Antibody mutations at a surface of the ribonuclease P protein component

The antibody Fv covers a patch of the ribonuclease P protein component where several helices meet strands and exposed loops. The surface mixes leucine, tyrosine and proline side chains with charged groups and accessible backbone. All structures here are modeled, so every effect on binding is a prediction rather than a measurement.

Target sequence: MLPIQHRMRTSSQFSTAFRSGTRSGRRNLVVYTAQKPGNTTRIGFIVSKAVGNAVTRNRVKRRLRELAAATVSTYPQGLYIAVRALPASAGTNWEELRADYRGALESSLKKLDRQDQRCNVENREGGDYEPSSM

Starting antibody: VH: QVQLVQSGAEVKKPGSSVKVSCKASGGFARQVTIHWVRQAPGQGLEWMGGIFMANLDTDYNQRFKGRVTITADESTSTAYMELSSLRSEDTAVYYCARFWIFIAERRFESYWGQGTLVTVSS VL: DIVMTQTPLSLSVTPGQPASISCRSSQSLMFYGDLDSLHWYLQKPGQSPQLLIYFASKRFSGVPDRFSGSGSGTDFTLKISRVEAEDVGVYYCMQYVPYPLTFGQGTKLEIK

Co-folded model of the target and the binder:
């Protein structure tokens, strides 16, 4: 289970990952990652009503928190990570969810290393949304 | 290849304020943090704070909290450090610096500005 | 705050002889698996600090191989196998884990 000190708590923390982070999408989820040196790593989850009813959403969130626990063991400091669950995650098995999470996180971190500069002045927010073809 | 260029030396009276600028010649990446570090004559390096360029979040060394304000102008890729209520012991060279951790590559980069001498004399 | 302690604070070396500088942190600097977020800088007279060694043991691009770093956890060492005249300056260790970022006091290296 993801420890409380490693959970995102504020809209500002989520916004940092969304607006500033690099993103990588898979069939079941999208991962956004931003580097925040000097700060404890925090991971947050976005599971909207498009995923399902409250029971389904809580199950998906619990599964994602379990995956995220391994992430903070590896990266205890310096990252803000947001994980958006996609509708497919409601029905997916554990192995597919884990593979998508790990793959998206790895891809997002590789993109982060290269520093995306497409939003210098006028296009600061980037305008990105979920990949349609994943 | 990234150069950080700072504003020129300044002479200030006690009780006044100083504002030092730091401009990246190629612009700042959205996720970079610009740090400010000072060095009094014959002394070591002391971190003052930093600004995360993507959302302008700041972190301050508690030693300077209340006297230092760090800001940025995203349109000009320029960060600023303002130190108020100056005293003679604030005489120092003030550096801006950029540090970056390449997490997947397991690498680190460090770039420093040329430094700005601020002299506070009565 | 993590206190960084360097020894010695001053070092006078005959050209061609080795030099060794110690840095000790008040807390572990382990950052990412097997990496320690401990970095070594040289500040030559009149210049900004320049990165020499990052993550305790990795040489930054363009740094001569006579510079090496070692150590882990709380104890770190910078070594120069054969000191040259261009190595004169003040050496600092820095931790980049929690804020505030902290530096060692510096080690001034001079040529005899």
């Amino acid at each position: 289970m993801l420890p409380i000190q490693h959970r995102m708590r504020t809209s500002s923390q989520f916004s940092t990952a969304f607006r500033s982070g690099t993103r990588s999408g898979r069939r079941n989820l999208v991962v956004y990652t931003a580097q925040k040196p000097g700060n404890t790593t925090r991971i947050g989850f976005i599971v909207s009503k498009a995923v399902g009813n409250a029971v389904t959403r809580n199950r998906v969130k619990r599964r994602l928190r379990e995956l995220a626990a391994a992430t903070v063991s590896t990266y205890p400091q310096g990252l803000y990570i947001a994980v958006r669950a996609l509708p497919a995650s409601a029905g997916t098995n554990w192995e597919e969810l884990r593979a998508d999470y790990r793959g998206a996180l790895e891809s997002s971190l590789k993109k982060l290393d290269r520093q995306d500069q497409r939003c210098n002045v006028e296009n600061r927010e980037g305008g990105d949304y979920e990949p349609s073809s994943m | 290849q990234v150069q950080l260029v700072q504003s020129g030396a300044e002479v200030k009276k006690p009780g006044s304020s100083v504002k030092v600028s730091c401009k990246a010649s190629g612009g700042f990446a959205r996720q970079v943090t610009i740090h400010w570090v000072r060095q009094a004559p014959g002394q070591g390096l002391e971190w003052m704070g930093g600004i995360f360029m993507a959302n302008l979040d700041t972190d301050y060394n508690q030693r300077f909290k209340g006297r230092v304000t760090i800001t940025a102008d995203e349109s000009t890729s320029t960060a600023y450090m303002e130190l108020s209520s100056l005293r003679s012991e604030d005489t120092a060279v003030y550096y801006c610096a950029r540090f970056w951790i390449f997490i997947a590559e397991r690498r680190f980069e460090s770039y420093w500005g040329q430094g700005t001498l601020v002299t506070v004399s009565s | 705050d993590i206190v960084m302690t360097q020894t010695p604070l001053s070092l006078s070396v005959t050209p061609g002889q080795p030099a060794s500088i110690s840095c000790r942190s008040s807390q572990s600097l382990m950052f990412y698996g097997d990496l320690d977020s401990l970095h070594w800088y040289l500040q030559k007279p009149g210049q900004s600090p320049q990165l020499l060694i990052y993550f305790a043991s990795k040489r930054f691009s363009g740094v001569p191989d006579r510079f090496s770093g070692s150590g882990s956890g709380t104890d770190f060492t910078l070594k120069i196998s054969r000191v040259e005249a261009e190595d004169v300056g003040v050496y600092y260790c820095m931790q980049y884990v929690p804020y505030p970022l902290t530096f060692g006091q510096g080690t001034k290296l001079e040529i005899k």

Numbering is sequential along each chain. Antibody residues are marked heavy or light, and the rest belong to the target. At the outset, heavy CDR3 lies against the helix bearing Leu112 and Asp113, heavy CDR1 and CDR2 reach Ser20, and the light chain covers the loops around Pro37 and Tyr75. Each candidate is compared with the parent sequence, meaning the best design so far.

1. With heavy A29T, predicted binding stays about level. In CDR1, heavy Ala29 only grazes Gln115, whereas threonine rests against Gln115 and Asp116 and hydrogen bonds to the latter. The added contacts bring no clear benefit, and alanine stays.

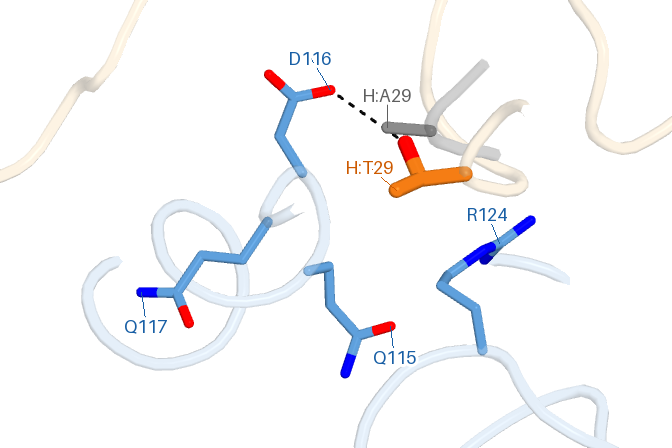
Heavy A29T is shown near Gln115 and Asp116, with the old side chain gray, the new one orange and target residues blue. Dashes in these pictures mark polar contacts in a single prediction; the text goes by what most predictions agree on, which may be fewer bonds.

2. For the candidate with heavy F102K and light Y32Q, binding is predicted to improve. Each new side chain keeps its predecessor's partner, Asp113 for heavy Lys102 and Tyr75 for light Gln32, but the antibody shifts. Heavy Gln31 trades a hydrogen bond to the Ser20 backbone for one to Gln115, heavy Phe52 moves from Lys36 to Gln35 and Pro37, and heavy Trp100 leaves Gln35. Lysine plausibly suits its acidic neighbor, though neither mutation can be credited alone. Both enter the parent sequence.

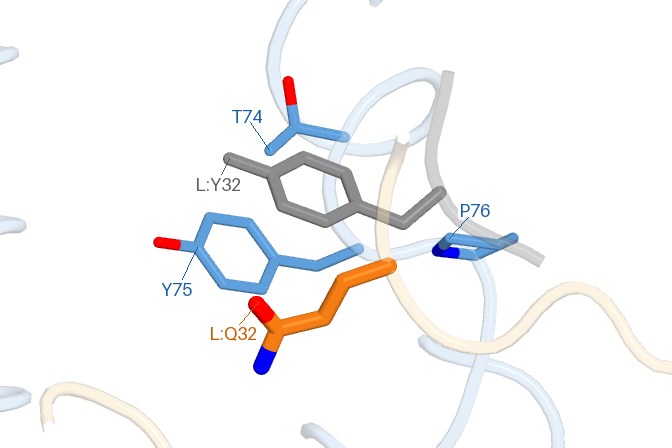
Light Y32Q is shown beside target Thr74, Tyr75 and Pro76.

3. The short version for heavy D59F with light Q32Y: worse predicted binding. Heavy position 59 only skirts Pro37 and Asn39 with either side chain, and the restored tyrosine lies against Tyr75 as glutamine does. The pose moves, however, and light Tyr99 loses its backbone hydrogen bond with Gly38. Either added ring might disturb how the antibody sits, and neither is kept.

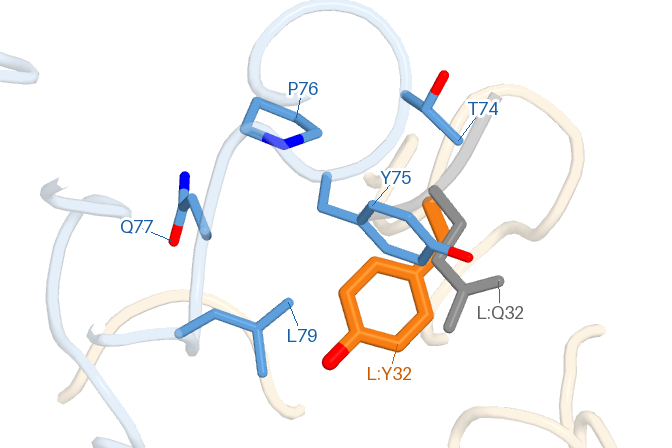
Light Q32Y is shown with target Tyr75, Pro76, Gln77 and Leu79.

4. The heavy W100R candidate's predicted affinity rises above that of the parent sequence. Tryptophan at this CDR3 position touches Asp116 and hydrogen bonds to it. Arginine forms a salt bridge with Asp116, leans on Asp113 and hydrogen bonds to the backbone of Leu112, Asp113 and Gln115. Heavy Arg30, Gln31 and Ala54 also gain contacts with Ser20. An acidic helix end with exposed carbonyls may prefer a polar side chain to a bulky indole, although that does not make each new bond necessary. The mutation is carried forward.

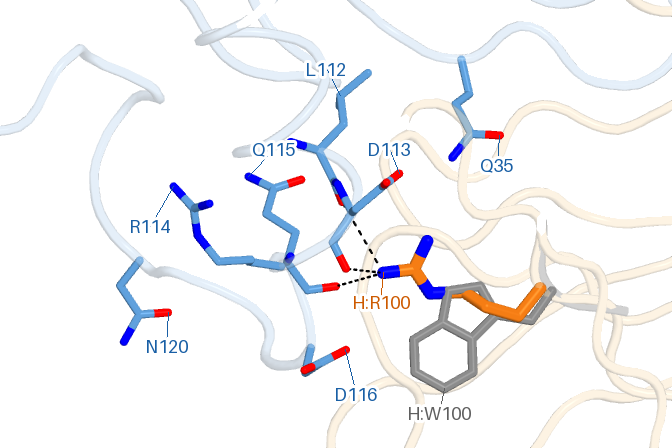
Heavy W100R is shown among target Leu112, Asp113, Gln115 and Asp116.

5. Given heavy F28L, computed binding holds roughly steady. Heavy Phe28 makes only a glancing contact with Arg118, and leucine finds no lasting partner. This CDR1 position seems peripheral to the interface, and the parent sequence stands.

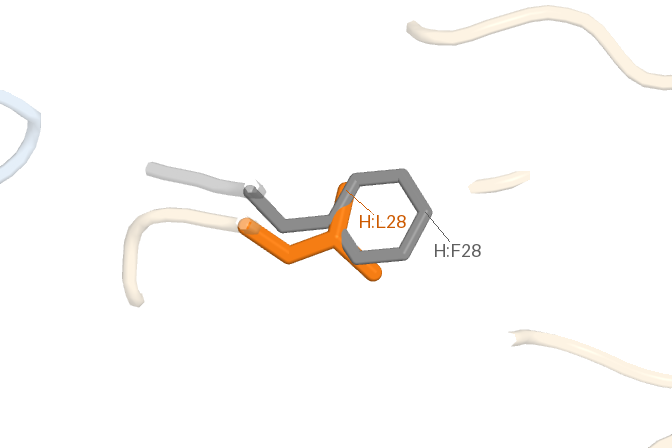
Heavy F28L is shown with no target residue near enough to draw.

6. For the candidate with light Q32M and Y99L, modeled binding deteriorates. Methionine keeps the contact with Tyr75 but lacks glutamine's polar amide. In CDR3, light Tyr99 lies across Pro37 and Gly38 and shares a backbone hydrogen bond with Gly38, while leucine retains only the packing against Gly38. The cost could come from reduced polarity at the first site or a looser fit at the second. Both mutations are set aside.

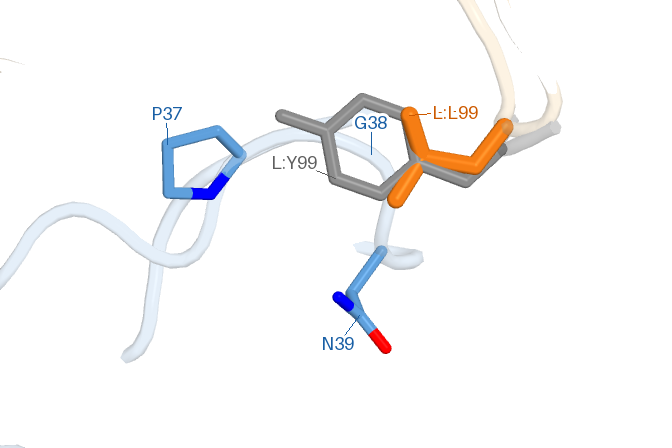
Light Y99L is shown against target Pro37, Gly38 and Asn39.

7. For light G33K with light P98K, the short answer is better predicted binding. Light Gly33 hardly reaches Ser73 and Thr74, whereas lysine there makes a backbone-to-backbone hydrogen bond with Thr74. Light position 98 remains at the fringe of Gly38. Nearby, light Met30 gains contact with Pro76, and light Tyr96 with Pro37. Neither lysine forms a salt bridge, so replacing a glycine and a proline may act mainly through loop shape. Their shares cannot be separated, and both join the parent sequence.

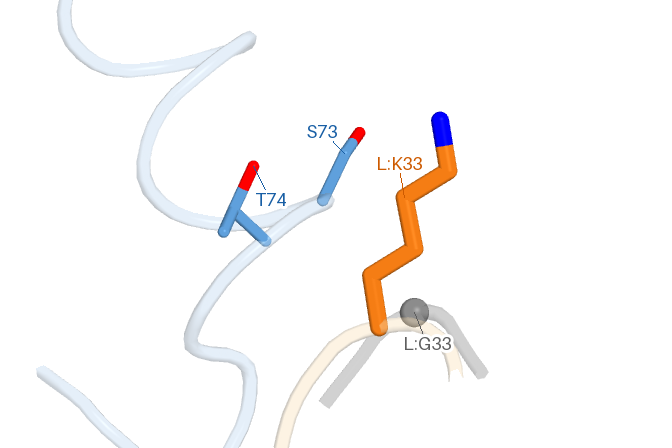
Light G33K is shown next to target Ser73 and Thr74.

8. With light F31P and K33Y, expected affinity sinks below that of the parent sequence. Light Phe31 rests on Gln77, while proline meets Pro76 instead. The new tyrosine covers Ser73 and Thr74 but lacks the backbone bond to Thr74. Light Gln32 also leaves Tyr75, although light Tyr99 gains a hydrogen bond to the Pro37 backbone. Proline's constrained backbone or tyrosine's bulk may distort light CDR1, and the pair is dropped.

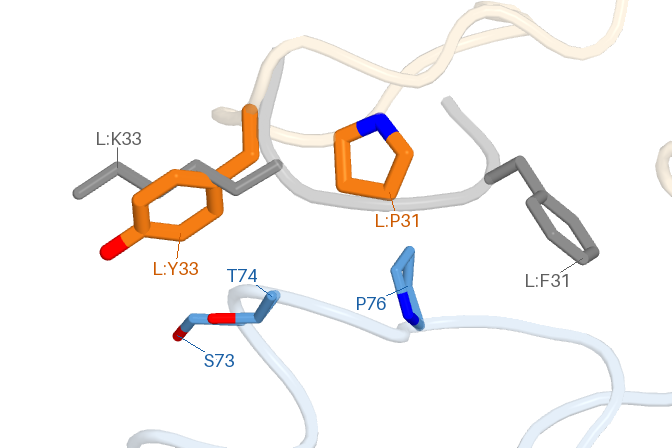
Light F31P and K33Y are shown by target Ser73, Thr74 and Pro76, with the old binder laid onto the new pose.

9. Given heavy K102F and light Q32R, predicted binding stays about where it is. Phenylalanine still touches Asp113 but gives up the salt bridge that heavy Lys102 now makes with Asp116. Light Arg32 keeps the Tyr75 contact, adds a hydrogen bond to it and reaches Thr74. A loss and a gain may cancel, or both may be small. The parent sequence is retained.

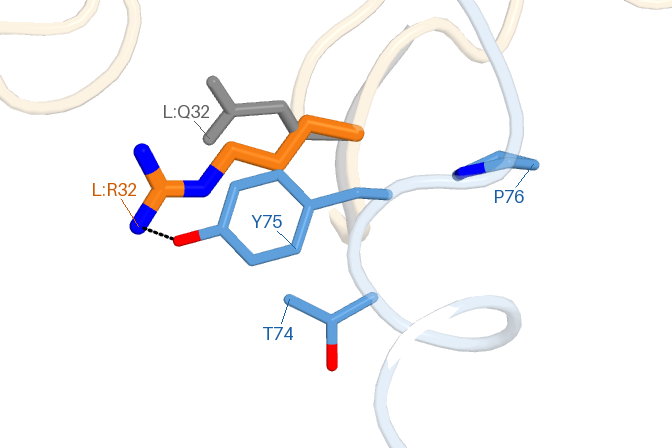
Light Q32R is shown alongside target Thr74, Tyr75 and Pro76.

10. For the candidate with heavy T33N and K102R, binding is expected to persist largely unchanged. Asparagine settles against Pro37, which heavy Thr33 only brushes. Arginine preserves lysine's Asp113 contact and Asp116 salt bridge and adds a hydrogen bond to the Asp113 backbone. The two basic side chains appear to do much the same job, and neither mutation is adopted.

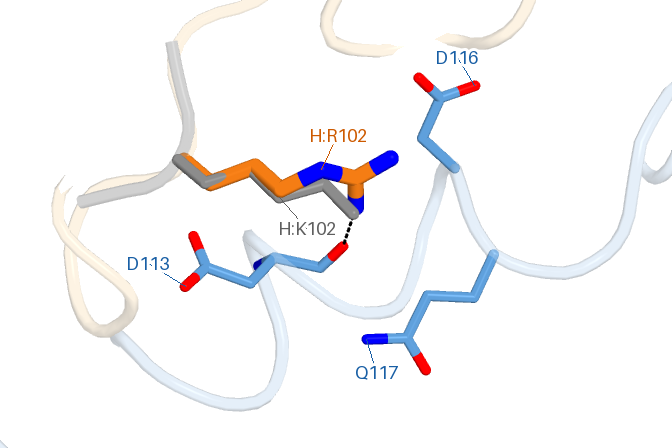
Heavy K102R is shown near target Asp113, Asp116 and Gln117.

11. The short version for heavy R100H with light F31S: little predicted change. Histidine has no stable target contact, so arginine's salt bridge, backbone hydrogen bonds and packing all go. Serine likewise gives up the phenylalanine's hold on Gln77. Heavy Gln31 gains a hydrogen bond to Gln35, but the contacts do not readily explain such tolerance. The earlier benefit of heavy W100R may therefore owe much to removing tryptophan. The parent sequence stays.

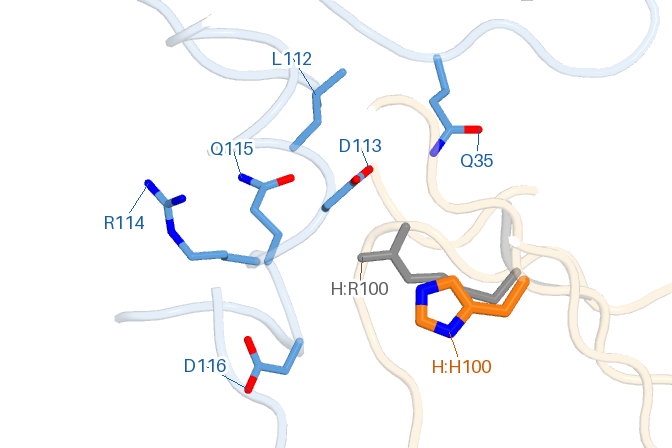
Heavy R100H is shown with target Leu112, Asp113, Gln115 and Asp116.

12. With heavy T33I and I101V, computed affinity is about level with the parent sequence. Heavy Ile33 sits more firmly on Pro37 than threonine does, and heavy Gln31 again gains a hydrogen bond to Gln35. Heavy position 101 bonds to Gln35 through its backbone before and after, which may be why a shorter side chain is tolerated. Neither mutation is kept.

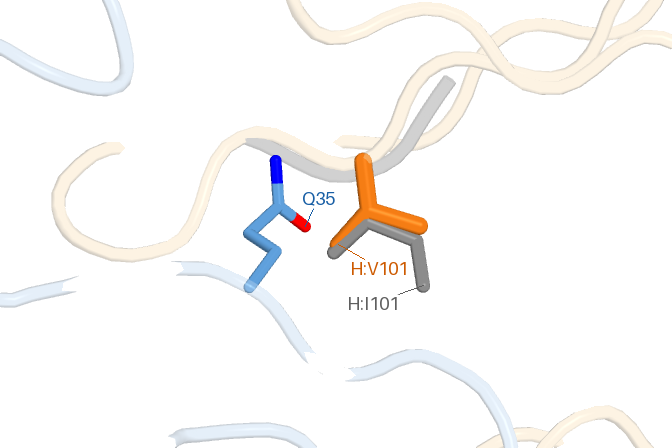
Heavy I101V is shown beside target Gln35.

13. Given light M30S and K98S, modeled binding stays roughly level. Light Ser30 loses methionine's close fit against Pro76, and light Ser98 is as marginal to Gly38 as lysine is. Neither the methionine contact nor the charge at light position 98 looks essential. The parent sequence is unchanged.

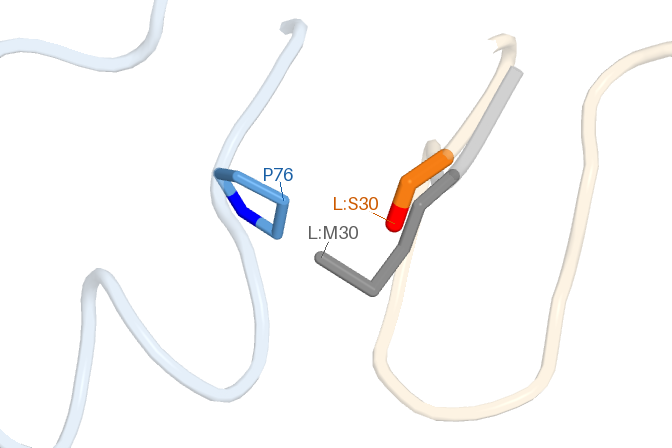
Light M30S is shown next to target Pro76.

14. For light Y99L alone, predicted binding remains much the same. Leucine loses tyrosine's contact with Pro37, and light Met30 comes off Pro76, but both the packing and the backbone bond with Gly38 survive. This points toward light Q32M as the liability in candidate 6, with the caveat that the parent sequence differs and the Gly38 bond is lost there. Tyrosine stays.

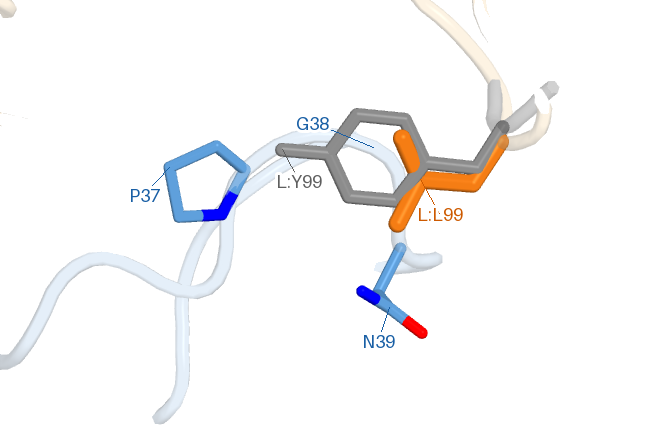
Light Y99L is shown by target Pro37, Gly38 and Asn39.

15. In brief, heavy N55S brings no clear change in predicted binding. In CDR2, heavy Asn55 touches Ser20 and hydrogen bonds to it, whereas serine makes a backbone hydrogen bond to Arg19. One small polar contact seems able to replace another, and the mutation is not carried forward.

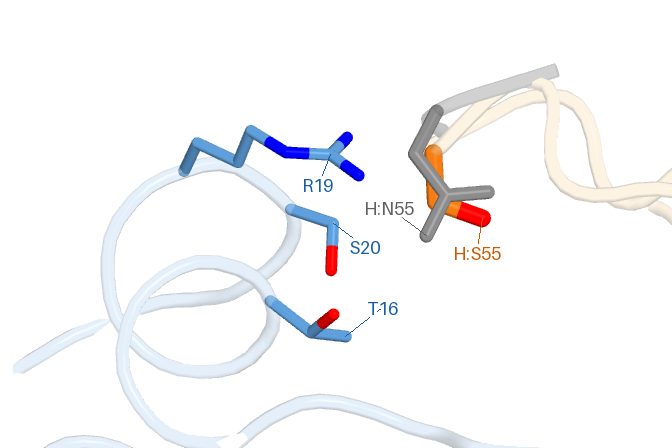
Heavy N55S is shown near target Thr16, Arg19 and Ser20.

The best design overall is candidate 7, which carries heavy W100R and F102K with light Y32Q, G33K and P98K. It is predicted to bind far better than the starting antibody, and its interface is modeled with confidence.

Final antibody: VH: QVQLVQSGAEVKKPGSSVKVSCKASGGFARQVTIHWVRQAPGQGLEWMGGIFMANLDTDYNQRFKGRVTITADESTSTAYMELSSLRSEDTAVYYCARFRIKIAERRFESYWGQGTLVTVSS VL: DIVMTQTPLSLSVTPGQPASISCRSSQSLMFQKDLDSLHWYLQKPGQSPQLLIYFASKRFSGVPDRFSGSGSGTDFTLKISRVEAEDVGVYYCMQYVKYPLTFGQGTKLEIK

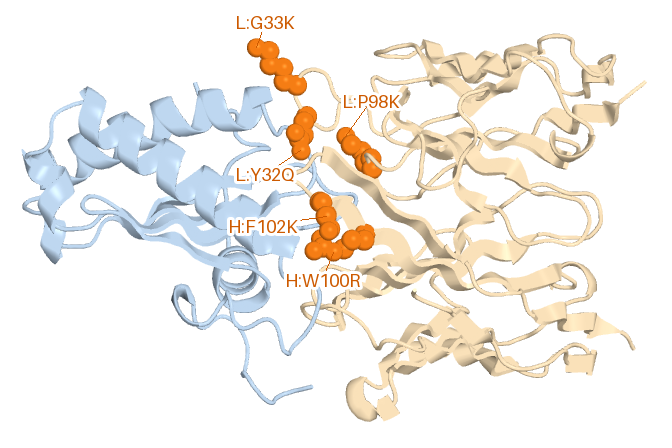
The final complex is shown with the target pale blue, the binder pale orange and side chains that differ from the start as orange spheres.

The predictions favor a heavy CDR3 that combines a hydrophobic center with polar neighbors. Heavy Ile103 nestles against Tyr75, Leu79 and Leu109, and the loop's backbone bonds to Gln35 and Asp113. Heavy Gln31, Phe52 and Asp57 extend the interface, though, like heavy Ile103, they are never varied, so their importance is inferred from contacts alone. Facing Asp113 and Asp116, arginine is favored over tryptophan at heavy position 100, and lysine or arginine fits at heavy 102. The salt bridges are not strict requirements, since heavy His100 and heavy Phe102 each hold level when paired with another mutation.

On the light chain, the predictions favor backbone hydrogen bonds from light position 33 to Thr74 and from light 99 to Gly38, along with a flexible polar side chain such as glutamine or arginine at light 32. They disfavor the combinations containing tyrosine or methionine at light 32, and proline at light 31 together with tyrosine at light 33. Extra contact at heavy 29 or 33 brings little, so preserving the fit of the loops appears to matter more for predicted binding than adding contacts at the edges.